# Mutations in a nanobody modelled against a bacterial beta-glucanase

Target, a bacterial beta-glucanase: MTHSWDTNLALFSSQSVVVEEGELRIRLLEAPAGTVDDSGAAKPYLGAEVRSLDTLTYGRVRARLKFAKGPGVVSSLVTIYTPWPADDWNELDIECLGKEPTDLQLNTMVYTGPPKEPPVTSSVTPTAKPFKPALAFDPTADFHVYTMEWTPESARFLVDDALLYTWTEHIDLMKLPQNVLLTIWASSSAAWAGAVGEGTVGSEARYDWIELYNYAP

Starting binder, a nanobody (VHH): EVQLVESGGGLVQAGGFLRLSCELRGSPFRGAAFAWFRQAPGKEREFVAGMDDESNYAEFVKGRFTISRDNAKSTVYLQMSSLKPEDTAIYFCARVKIDRVGPDPVFEYYWGRGTQVTVSS

In silico complex, binder last:
């Protein structure tokens, strides 16, 4: 699957995905000259998007992983309702900004639909709750265990079993089956992810193991 | 400028079929995502079917409607069968983009003008 989006400087490619020494490793690579996405937009990098076959509707995702270091680089552990285009959007994010200094950003998203009477062109932003926890460690320096726990009452985010954040607002709208998604990409949004430059190519996220536990009601 | 032109609407009896077409002009078609929405009188616009590489459907049309595309003609279709009076609406085609501005997705919709489908008893 060769896709991207406007602020994504990478084209997703299987070349960026390697299984090595019992780990899934996803890398940001330099793209060959002339690389374009399906819309014809030039992409200087190759990145990765790896999607689980199974879904969960409420439950727990745990992963032992080491996020990618690099300016402009984003790497992630995500759950997301994957049918798209669709009427709904449900998403839980753990995203690491590999800039200097590194940052971890949690997010929760629910979609409220397009405007009732839209103009010829309309834009919709999901209801979202981004949150940057203070951490005593660098997520790119070593492996840690990240957990997203999703119930009808809340979504909880943990690292090494310590609670980082509990989200309850609009949780009643988050009830669609979600796949697990692992990504590495580069953002053109320098205010958010830092500017790409030396160190962007060669950035790598490593996933040692991933566990899914489905809380069947 | 991005332009979507729907056609194929009309009057049909319950149990009948129609095929709606939506031609994209002024933007690359290959790799684009599309959706059909509908709006009945007095109701909000609602999702019917969507397609990027795969298709998905609102529950109320599963098994009756099929979304498809022809890259050579830059056209998206909605094949509608087993039509019911409740399917009466203006049907809109949309070119849909997703982007991420910082942490959040932004959904951009480019809408056609719509085509009327009327299903009589």
């Amino acid at each position: 699957m060769t896709h991207s989006w406007d602020t994504n400087l990478a084209l997703f490619s299987s070349q960026s995905v390697v299984v090595e020494e019992g780990e899934l490793r996803i890398r940001l690579l330099e793209a060959p000259a002339g690389t374009v996405d399906d819309s014809g937009a030039a992409k200087p990098y190759l990145g990765a998007e790896v999607r689980s076959l199974d879904t969960l509707t409420y439950g727990r995702v745990r992963a032992r992983l080491k996020f990618a270091k690099g300016p402009g680089v984003v790497s992630s552990l995500v759950t997301i309702y994957t049918p798209w285009p669709a009427d709904d959007w449900n998403e839980l994010d753990i995203e690491c900004l590999g800039k200097e200094p590194t940052d971890l950003q949690l997010n929760t998203m629910v979609y409220t639909g397009p405007p009732k009477e839209p103009p010829v062109t309309s834009s919709v932003t999901p209801t979202a709750k981004p949150f940057k926890p203070a951490l005593a460690f660098d997520p790119t320096a070593d492996f840690h265990v990240y957990t997203m726990e999703w119930t009808p009452e809340s979504a909880r985010f943990l690292v090494d079993d310590a609670l980082l954040y509990t989200w309850t607002e609009h949780i009643d709208l988050m009830k669609l089956p979600q796949n697990v998604l692992l990504t590495i990409w580069a953002s053109s949004s320098a205010a958010w992810a830092g500017a790409v430059g030396e160190g962007t190519v060669g950035s790598e996220a490593r996933y040692d193991w991933i566990e899914l536990y489905n809380y069947a009601p | 400028e991005v332009q979507l032109v729907e056609s194929g609407g009309g009057l049909v009896q319950a149990g009948g079929f129609l095929r709606l077409s939506c031609e994209l002009r002024g933007s690359p078609f290959r790799g684009a995502a599309f959706a059909w929405f509908r709006q009945a009188p007095g109701k909000e616009r609602e999702f019917v079917a969507g397609m990027d590489d795969e298709s998905n459907y609102a529950e109320f049309v599963k098994g009756r409607f099929t979304i498809s595309r022809d890259n050579a003609k830059s056209t998206v279709y909605l094949q509608m069968s087993s039509l019911k009076p409740e399917d009466t609406a203006i049907y809109f085609c949309a070119r849909v983009k997703i982007d991420r501005v910082g942490p959040d997705p932004v959904f951009e919709y480019y809408w056609g003008r719509g085509t009327q489908v009327t299903v009589s008893s």

In the starting model, the binder's CDR3 runs across target strands bearing Trp89, Glu91, Met109 and Trp185 and reaches the N-terminal loop at Trp5–Thr7. CDR1, CDR2 and the framework meet the target's Pro83–Asp87 loop, and the framework also meets the loop around target Pro114. Numbering is sequential along each chain and follows no antibody scheme.

All structures are computed, and every verdict on binding is a prediction drawn from scoring the modelled interface.

## Design 1: Phe34→Leu and Arg100→Thr

Binder Phe34, in CDR1, only grazes target Pro85. Arg100, in CDR3, forms a salt bridge with target Glu91, rests against Trp5 and Trp185, and hydrogen-bonds to Thr7 through its backbone. By the score, the design is far inferior to the start, and it has no reliable pose. Threonine lacks arginine's reach and charge, a likely cause, although Leu34 may contribute.

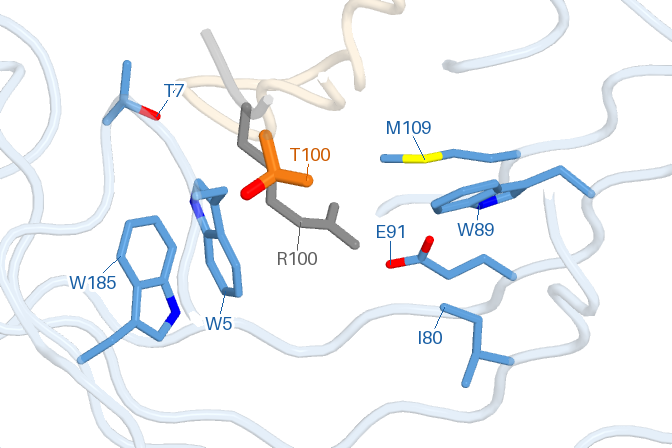
Arg100→Thr near target Trp5, Glu91 and Trp185, with the old side chain gray, the new one orange and target residues blue. In every panel, a dashed line is a polar contact in that particular model; the text goes by what most predictions agree on, which may be fewer bonds.

## Design 2: Phe34→Trp and Asp99→Tyr

Binder Phe34 lies at the edge of target Pro85. Asp99, in CDR3, hydrogen-bonds to target Thr7 and the backbone of Asp6 and Thr7, despite Asp6's like charge. The pair is inferior by the score. Trp34 remains peripheral and Tyr99 merely brushes target Trp5 and Thr7. The lost hydrogen bonds probably outweigh a new contact between binder Arg30 and target Ser39.

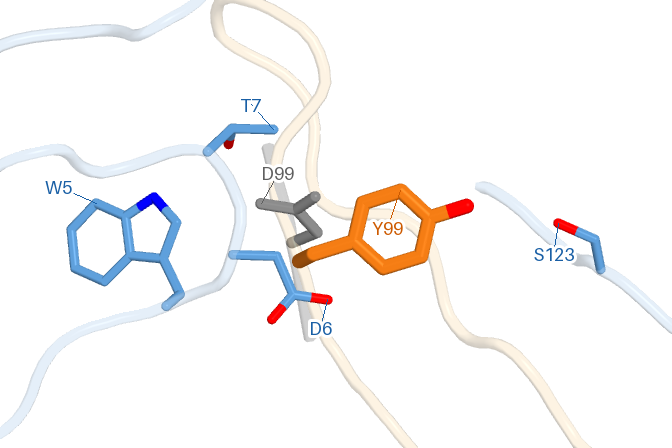
Asp99→Tyr beside target Trp5, Asp6 and Thr7.

## Design 3: Arg100→Phe and Gly102→Ala

Binder Arg100 pairs with target Glu91 beside two tryptophans, while Gly102, also in CDR3, skims target Ser189 and Trp192. The score rates this design far inferior, and its placement is uncertain. Phenylalanine might suit the tryptophans but cannot offset Glu91's charge. The added methyl at binder position 102 could also strain the loop.

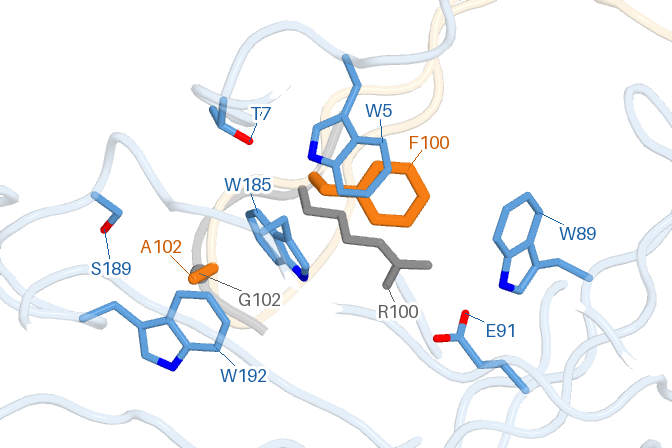
Arg100→Phe and Gly102→Ala among target Trp5, Glu91, Trp185 and Trp192.

## Design 4: Pro105→Ile and Val106→Arg

In the binder's CDR3, Pro105 sits against target Met109 and Pro126, and Val106 lightly touches target Ser123–Thr125. The design is superior by the score and becomes the running best, carrying both mutations forward.

Ile105 keeps proline's partners and adds target Trp89, while Arg106 lies against target Ser123. Binder Arg100 loses contact with target Trp185, and binder Asp104 loses its hydrogen bond to target Asn107. A branched hydrocarbon plausibly fills the nonpolar patch better, but the two mutations' effects cannot be separated.

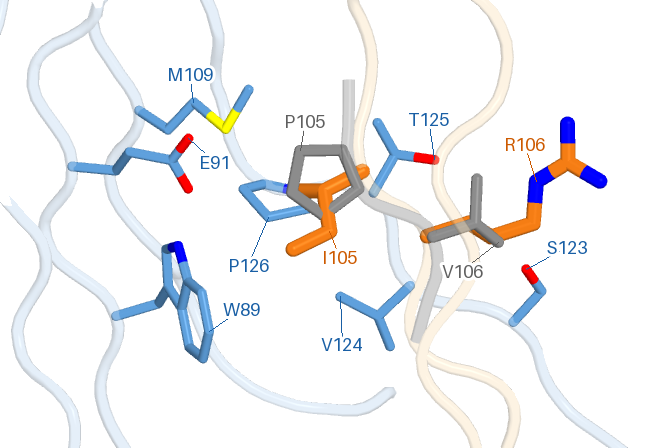
Pro105→Ile and Val106→Arg with target Trp89, Met109, Ser123 and Pro126.

## Design 5: Ile98→Tyr and Glu108→Tyr

Both sites are in CDR3: binder Ile98 nestles against target Trp84 and Trp89, and Glu108 hardly reaches target Ser122 and Ser123. Against the running best, the result is far inferior by the score. No dependable pose emerges. Tyrosine may be too large for the space beside the tryptophans, though Tyr108 could share responsibility.

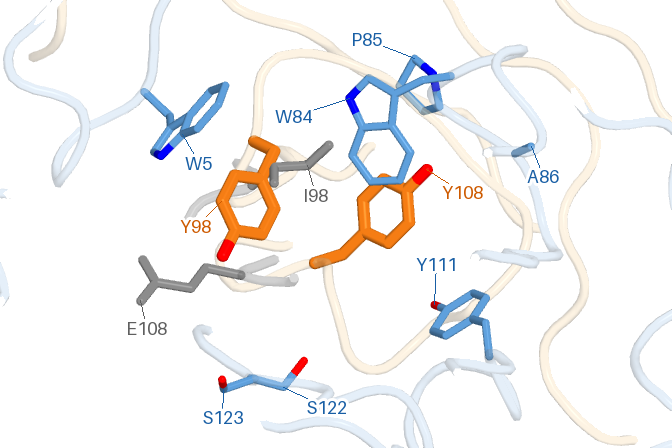
Ile98→Tyr and Glu108→Tyr, laid onto the earlier design's pose, near target Trp84, Tyr111 and Ser122.

## Design 6: Phe34→Met and Asp99→His

Binder Phe34 has only marginal contact with target Pro85, whereas Asp99 hydrogen-bonds to the side chain and backbone of target Thr7. This combination proves inferior by the score. Met34 stays marginal, and His99 just grazes target Asp6. Binder Arg106 gains a hydrogen bond to target Ser123, but binder Lys97 loses its salt bridge with Asp6. Removing the like charge apparently does not repay the disrupted polar contacts.

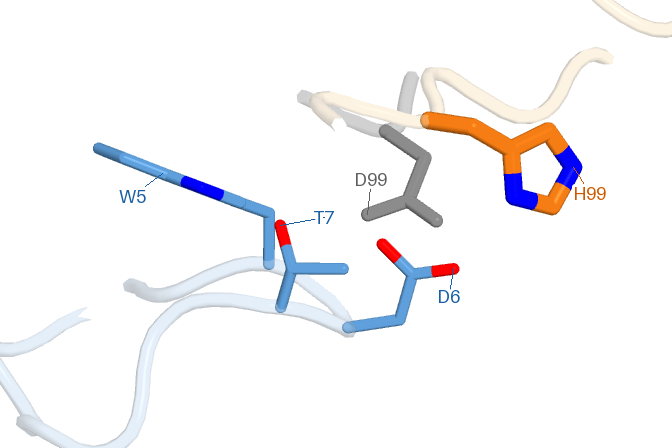
Asp99→His beside target Trp5, Asp6 and Thr7.

## Design 7: Asn56→Met and Pro103→Met

Binder Asn56, in CDR2, contacts target Pro83 and hydrogen-bonds to the Pro85 backbone. Pro103, in CDR3, lies against target Gln105, Pro130 and Trp192, with a backbone hydrogen bond to Asn107. The double mutant is far inferior by the score and cannot be placed with confidence. Methionine offers neither asparagine's amide nor proline's rigidity, and either loss could matter.

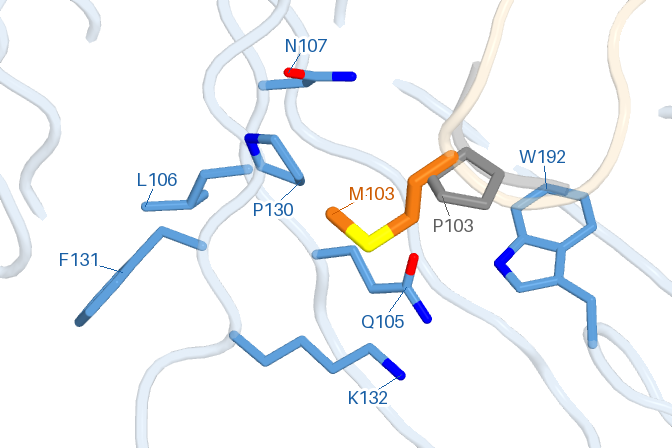
Pro103→Met near target Gln105, Asn107, Pro130 and Trp192.

## Design 8: Asp99→Glu and Phe107→Leu

Binder Asp99 hydrogen-bonds to target Thr7. Phe107, in CDR3, contacts target Trp84, Trp89, Tyr111 and Pro126, and pairs backbone to backbone with Val124. By the score, the design is inferior. Glu99 makes no lasting target contact, suggesting that length matters as well as charge. Leu107 keeps the backbone bond but loses Trp84 and Pro126, so reduced nonpolar coverage may also contribute.

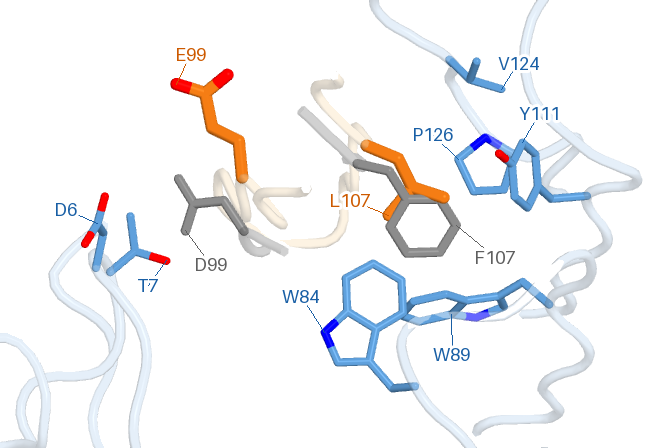
Phe107→Leu and Asp99→Glu with target Thr7, Trp84, Trp89 and Tyr111.

## Design 9: Gly50→Asp and Ile105→Thr

Binder Gly50, in CDR2, brushes target Pro85, and Ile105 covers target Trp89, Met109 and Pro126. The score places this design far below the running best, and the model settles on no trustworthy pose. Both mutations bring polar groups toward nonpolar surfaces, where shedding water is probably costly.

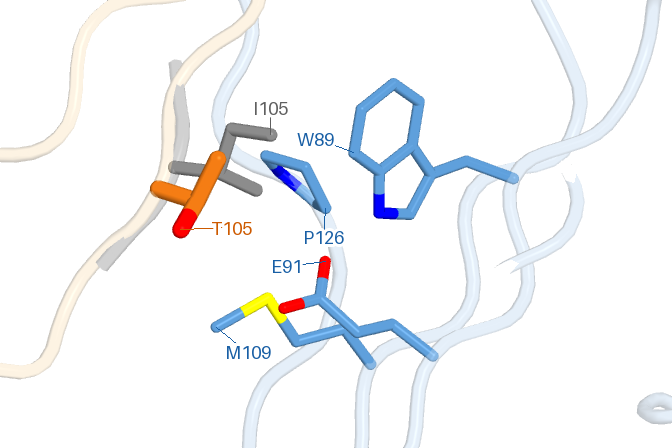
Ile105→Thr near target Trp89, Glu91, Met109 and Pro126.

## Design 10: Phe34→Tyr and Tyr109→Ser

Binder Phe34 skims target Pro85. Tyr109, in CDR3, hydrogen-bonds to target Tyr111, lies against it and Pro114 and Val124, and pairs with the Ser122 backbone. The score finds the design superior, and both mutations pass into the new running best.

Tyr34 is still peripheral, and Ser109 only grazes target Pro115. Binder Arg30 gains a salt bridge with target Asp38, and binder Ala35 meets target Pro85. Binder Glu44, Arg45 and Ile105 lose contact with target Lys116, Pro118 and Pro126, respectively. The nanobody may have settled differently, but the contacts do not clearly explain the gain.

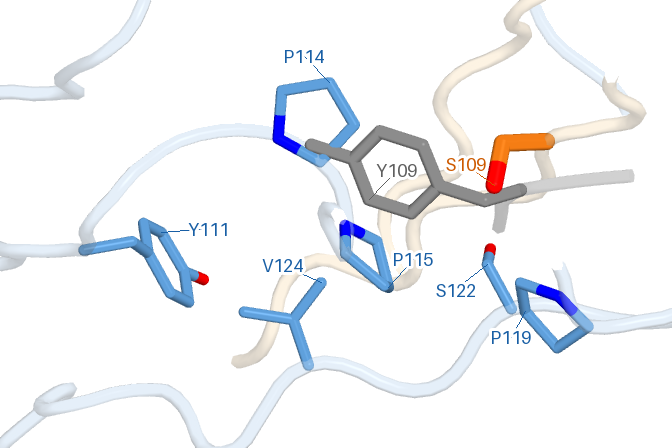
Tyr109→Ser near target Tyr111, Pro114, Pro115 and Ser122.

## Design 11: Gly31→Arg and Asp99→Glu

Binder Gly31, in CDR1, lightly touches target Asp38 and Ser39, while Asp99 hydrogen-bonds to target Asp6 and Thr7. This pair is far inferior by the score, leaving no credible pose. Glu99 also appeared in inferior design 8, which kept a pose, so crowding by Arg31 may add to the damage, although the backgrounds differ.

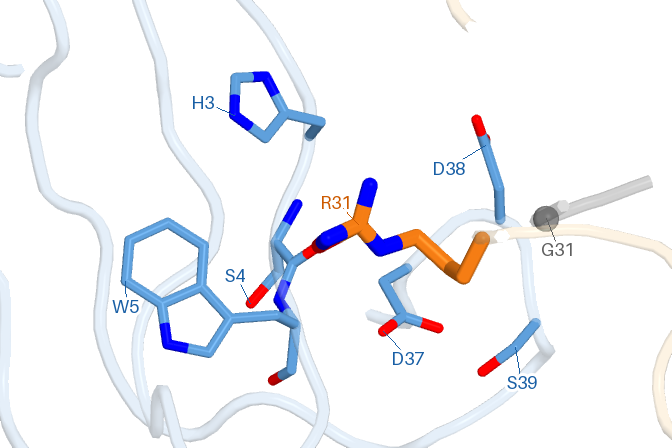
Gly31→Arg near target Trp5, Asp37, Asp38 and Ser39.

## Design 12: Gly102→Val and Pro103→Leu

Binder Gly102 skirts target Ser189 and Trp192. Pro103 rests on target Pro130 and Trp192 and hydrogen-bonds through its backbone to Asn107. The outcome is far inferior by the score, with the binding mode unresolved. Replacing adjacent glycine and proline residues probably reshapes this part of CDR3.

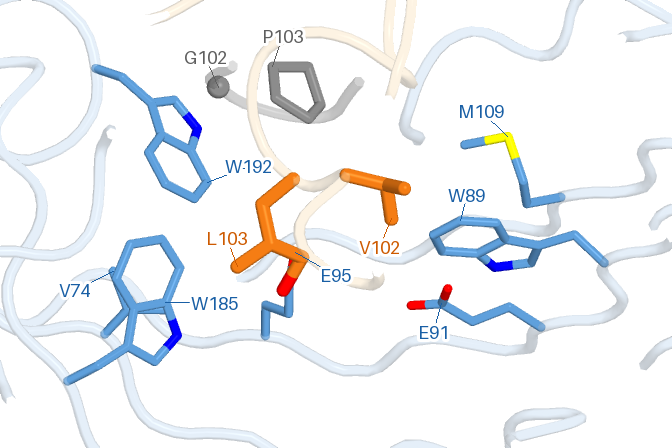
Pro103→Leu and Gly102→Val near target Trp89, Met109, Trp185 and Trp192.

## Design 13: Asp52→Phe and Lys97→Gln

Binder Asp52, in CDR2, contacts target Trp84, and Lys97, in CDR3, forms a salt bridge with target Asp6. The design is inferior by the score. Phe52 keeps Trp84 and adds target His3, while Gln97 hydrogen-bonds to Asp6. The extra packing seems not to compensate for trading a charge pair for a neutral bond.

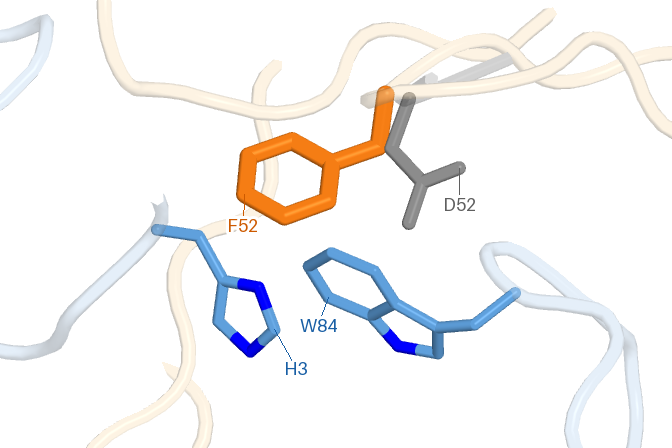
Asp52→Phe beside target His3 and Trp84.

## Design 14: Glu54→Trp and Lys97→Leu

Binder Glu54, in CDR2, and Lys97 form salt bridges with target Arg51 and Asp6, respectively. By the score, these mutations are far inferior to the running best. Trp54 lies against target Met1 and Arg51, but Leu97 has no persistent partner. Binder Arg30 adds packing against target Asp38, and binder Asn56 loses its hydrogen bond to target Pro85. Removing both charge pairs likely explains much of the decline.

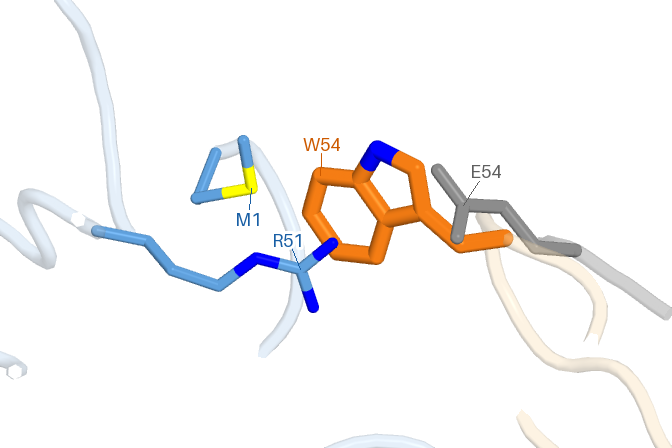
Glu54→Trp beside target Met1 and Arg51.

## Design 15: Ile98→Tyr and Arg100→Asn

Binder Ile98 contacts target Trp84 and Trp89, and Arg100 reaches past target Trp5 and Trp185 to pair with Glu91. The design emerges far inferior by the score and lacks a well-defined pose. Tyrosine may crowd the tryptophans, and asparagine is too short and uncharged to stand in for arginine.

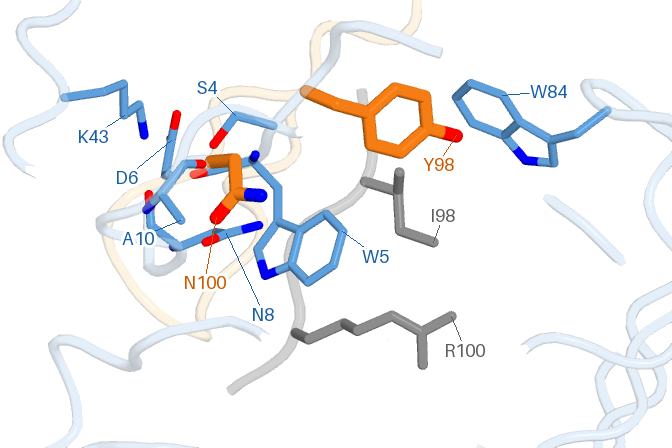
Arg100→Asn and Ile98→Tyr, laid onto the earlier design's pose, near target Trp5, Asp6 and Trp84.

## Design 16: Asp53→Glu and Gly102→Pro

Binder Asp53, in CDR2, grazes target Met1, and Gly102 lies at the fringe of target Ser189 and Trp192. The score judges the pair inferior. Glu53 only brushes target Met1–His3. Pro102 now meets Trp192, but binder Pro103 loses that contact, so the loop appears to exchange one contact for another, perhaps with some strain.

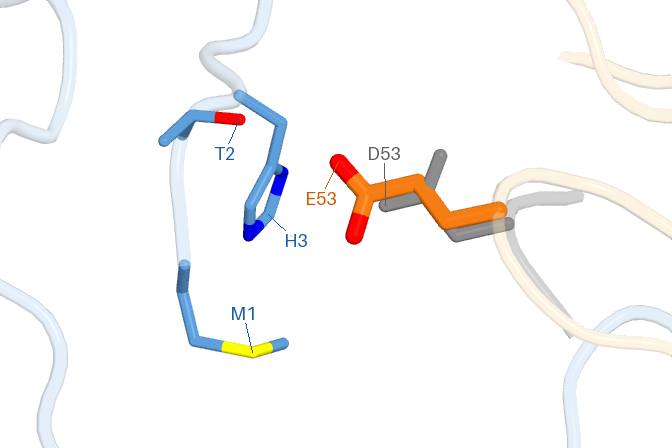
Asp53→Glu beside target Met1, Thr2 and His3.

## The final design

The overall best is design 10, which carries Phe34→Tyr, Pro105→Ile, Val106→Arg and Tyr109→Ser. It is far superior to the start by the score, and its interface is predicted with confidence.

Final binder: EVQLVESGGGLVQAGGFLRLSCELRGSPFRGAAYAWFRQAPGKEREFVAGMDDESNYAEFVKGRFTISRDNAKSTVYLQMSSLKPEDTAIYFCARVKIDRVGPDIRFESYWGRGTQVTVSS

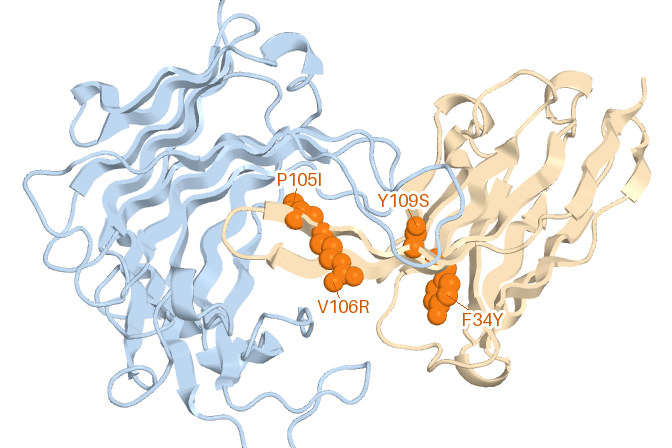
The final complex, with the target pale blue, the binder pale orange and side chains that differ from the start shown as orange spheres.

## What the predictions favor at this site

Because mutations came in pairs, preferences at single positions are inferences. The predictions favor a nonpolar CDR3 core around target Trp89: a compact aliphatic residue at binder position 98, isoleucine at 105 and phenylalanine at 107, together covering target Trp84, Met109 and Tyr111 as well.

Around that core, they favor closely matched polar groups: binder Arg100 for target Glu91, Lys97 for Asp6, Glu54 for Arg51 and Arg30 for Asp38. Binder Asp99 suits target Thr7 despite the neighboring negative charge, and binder Asn56 suits the Pro85 backbone. Binder Gly102 and Pro103 seem to shape the loop against target Trp192. Binder position 109 can be as small as serine, at least alongside Tyr34.

The predictions disfavor exchanging salt bridges for hydrophobic bulk, lengthening Asp99, enlarging Ile98, making position 105 polar and replacing the glycine–proline pair. Above all, every design that replaces Arg100 or Pro103, or puts tyrosine at 98, loses a reliable pose.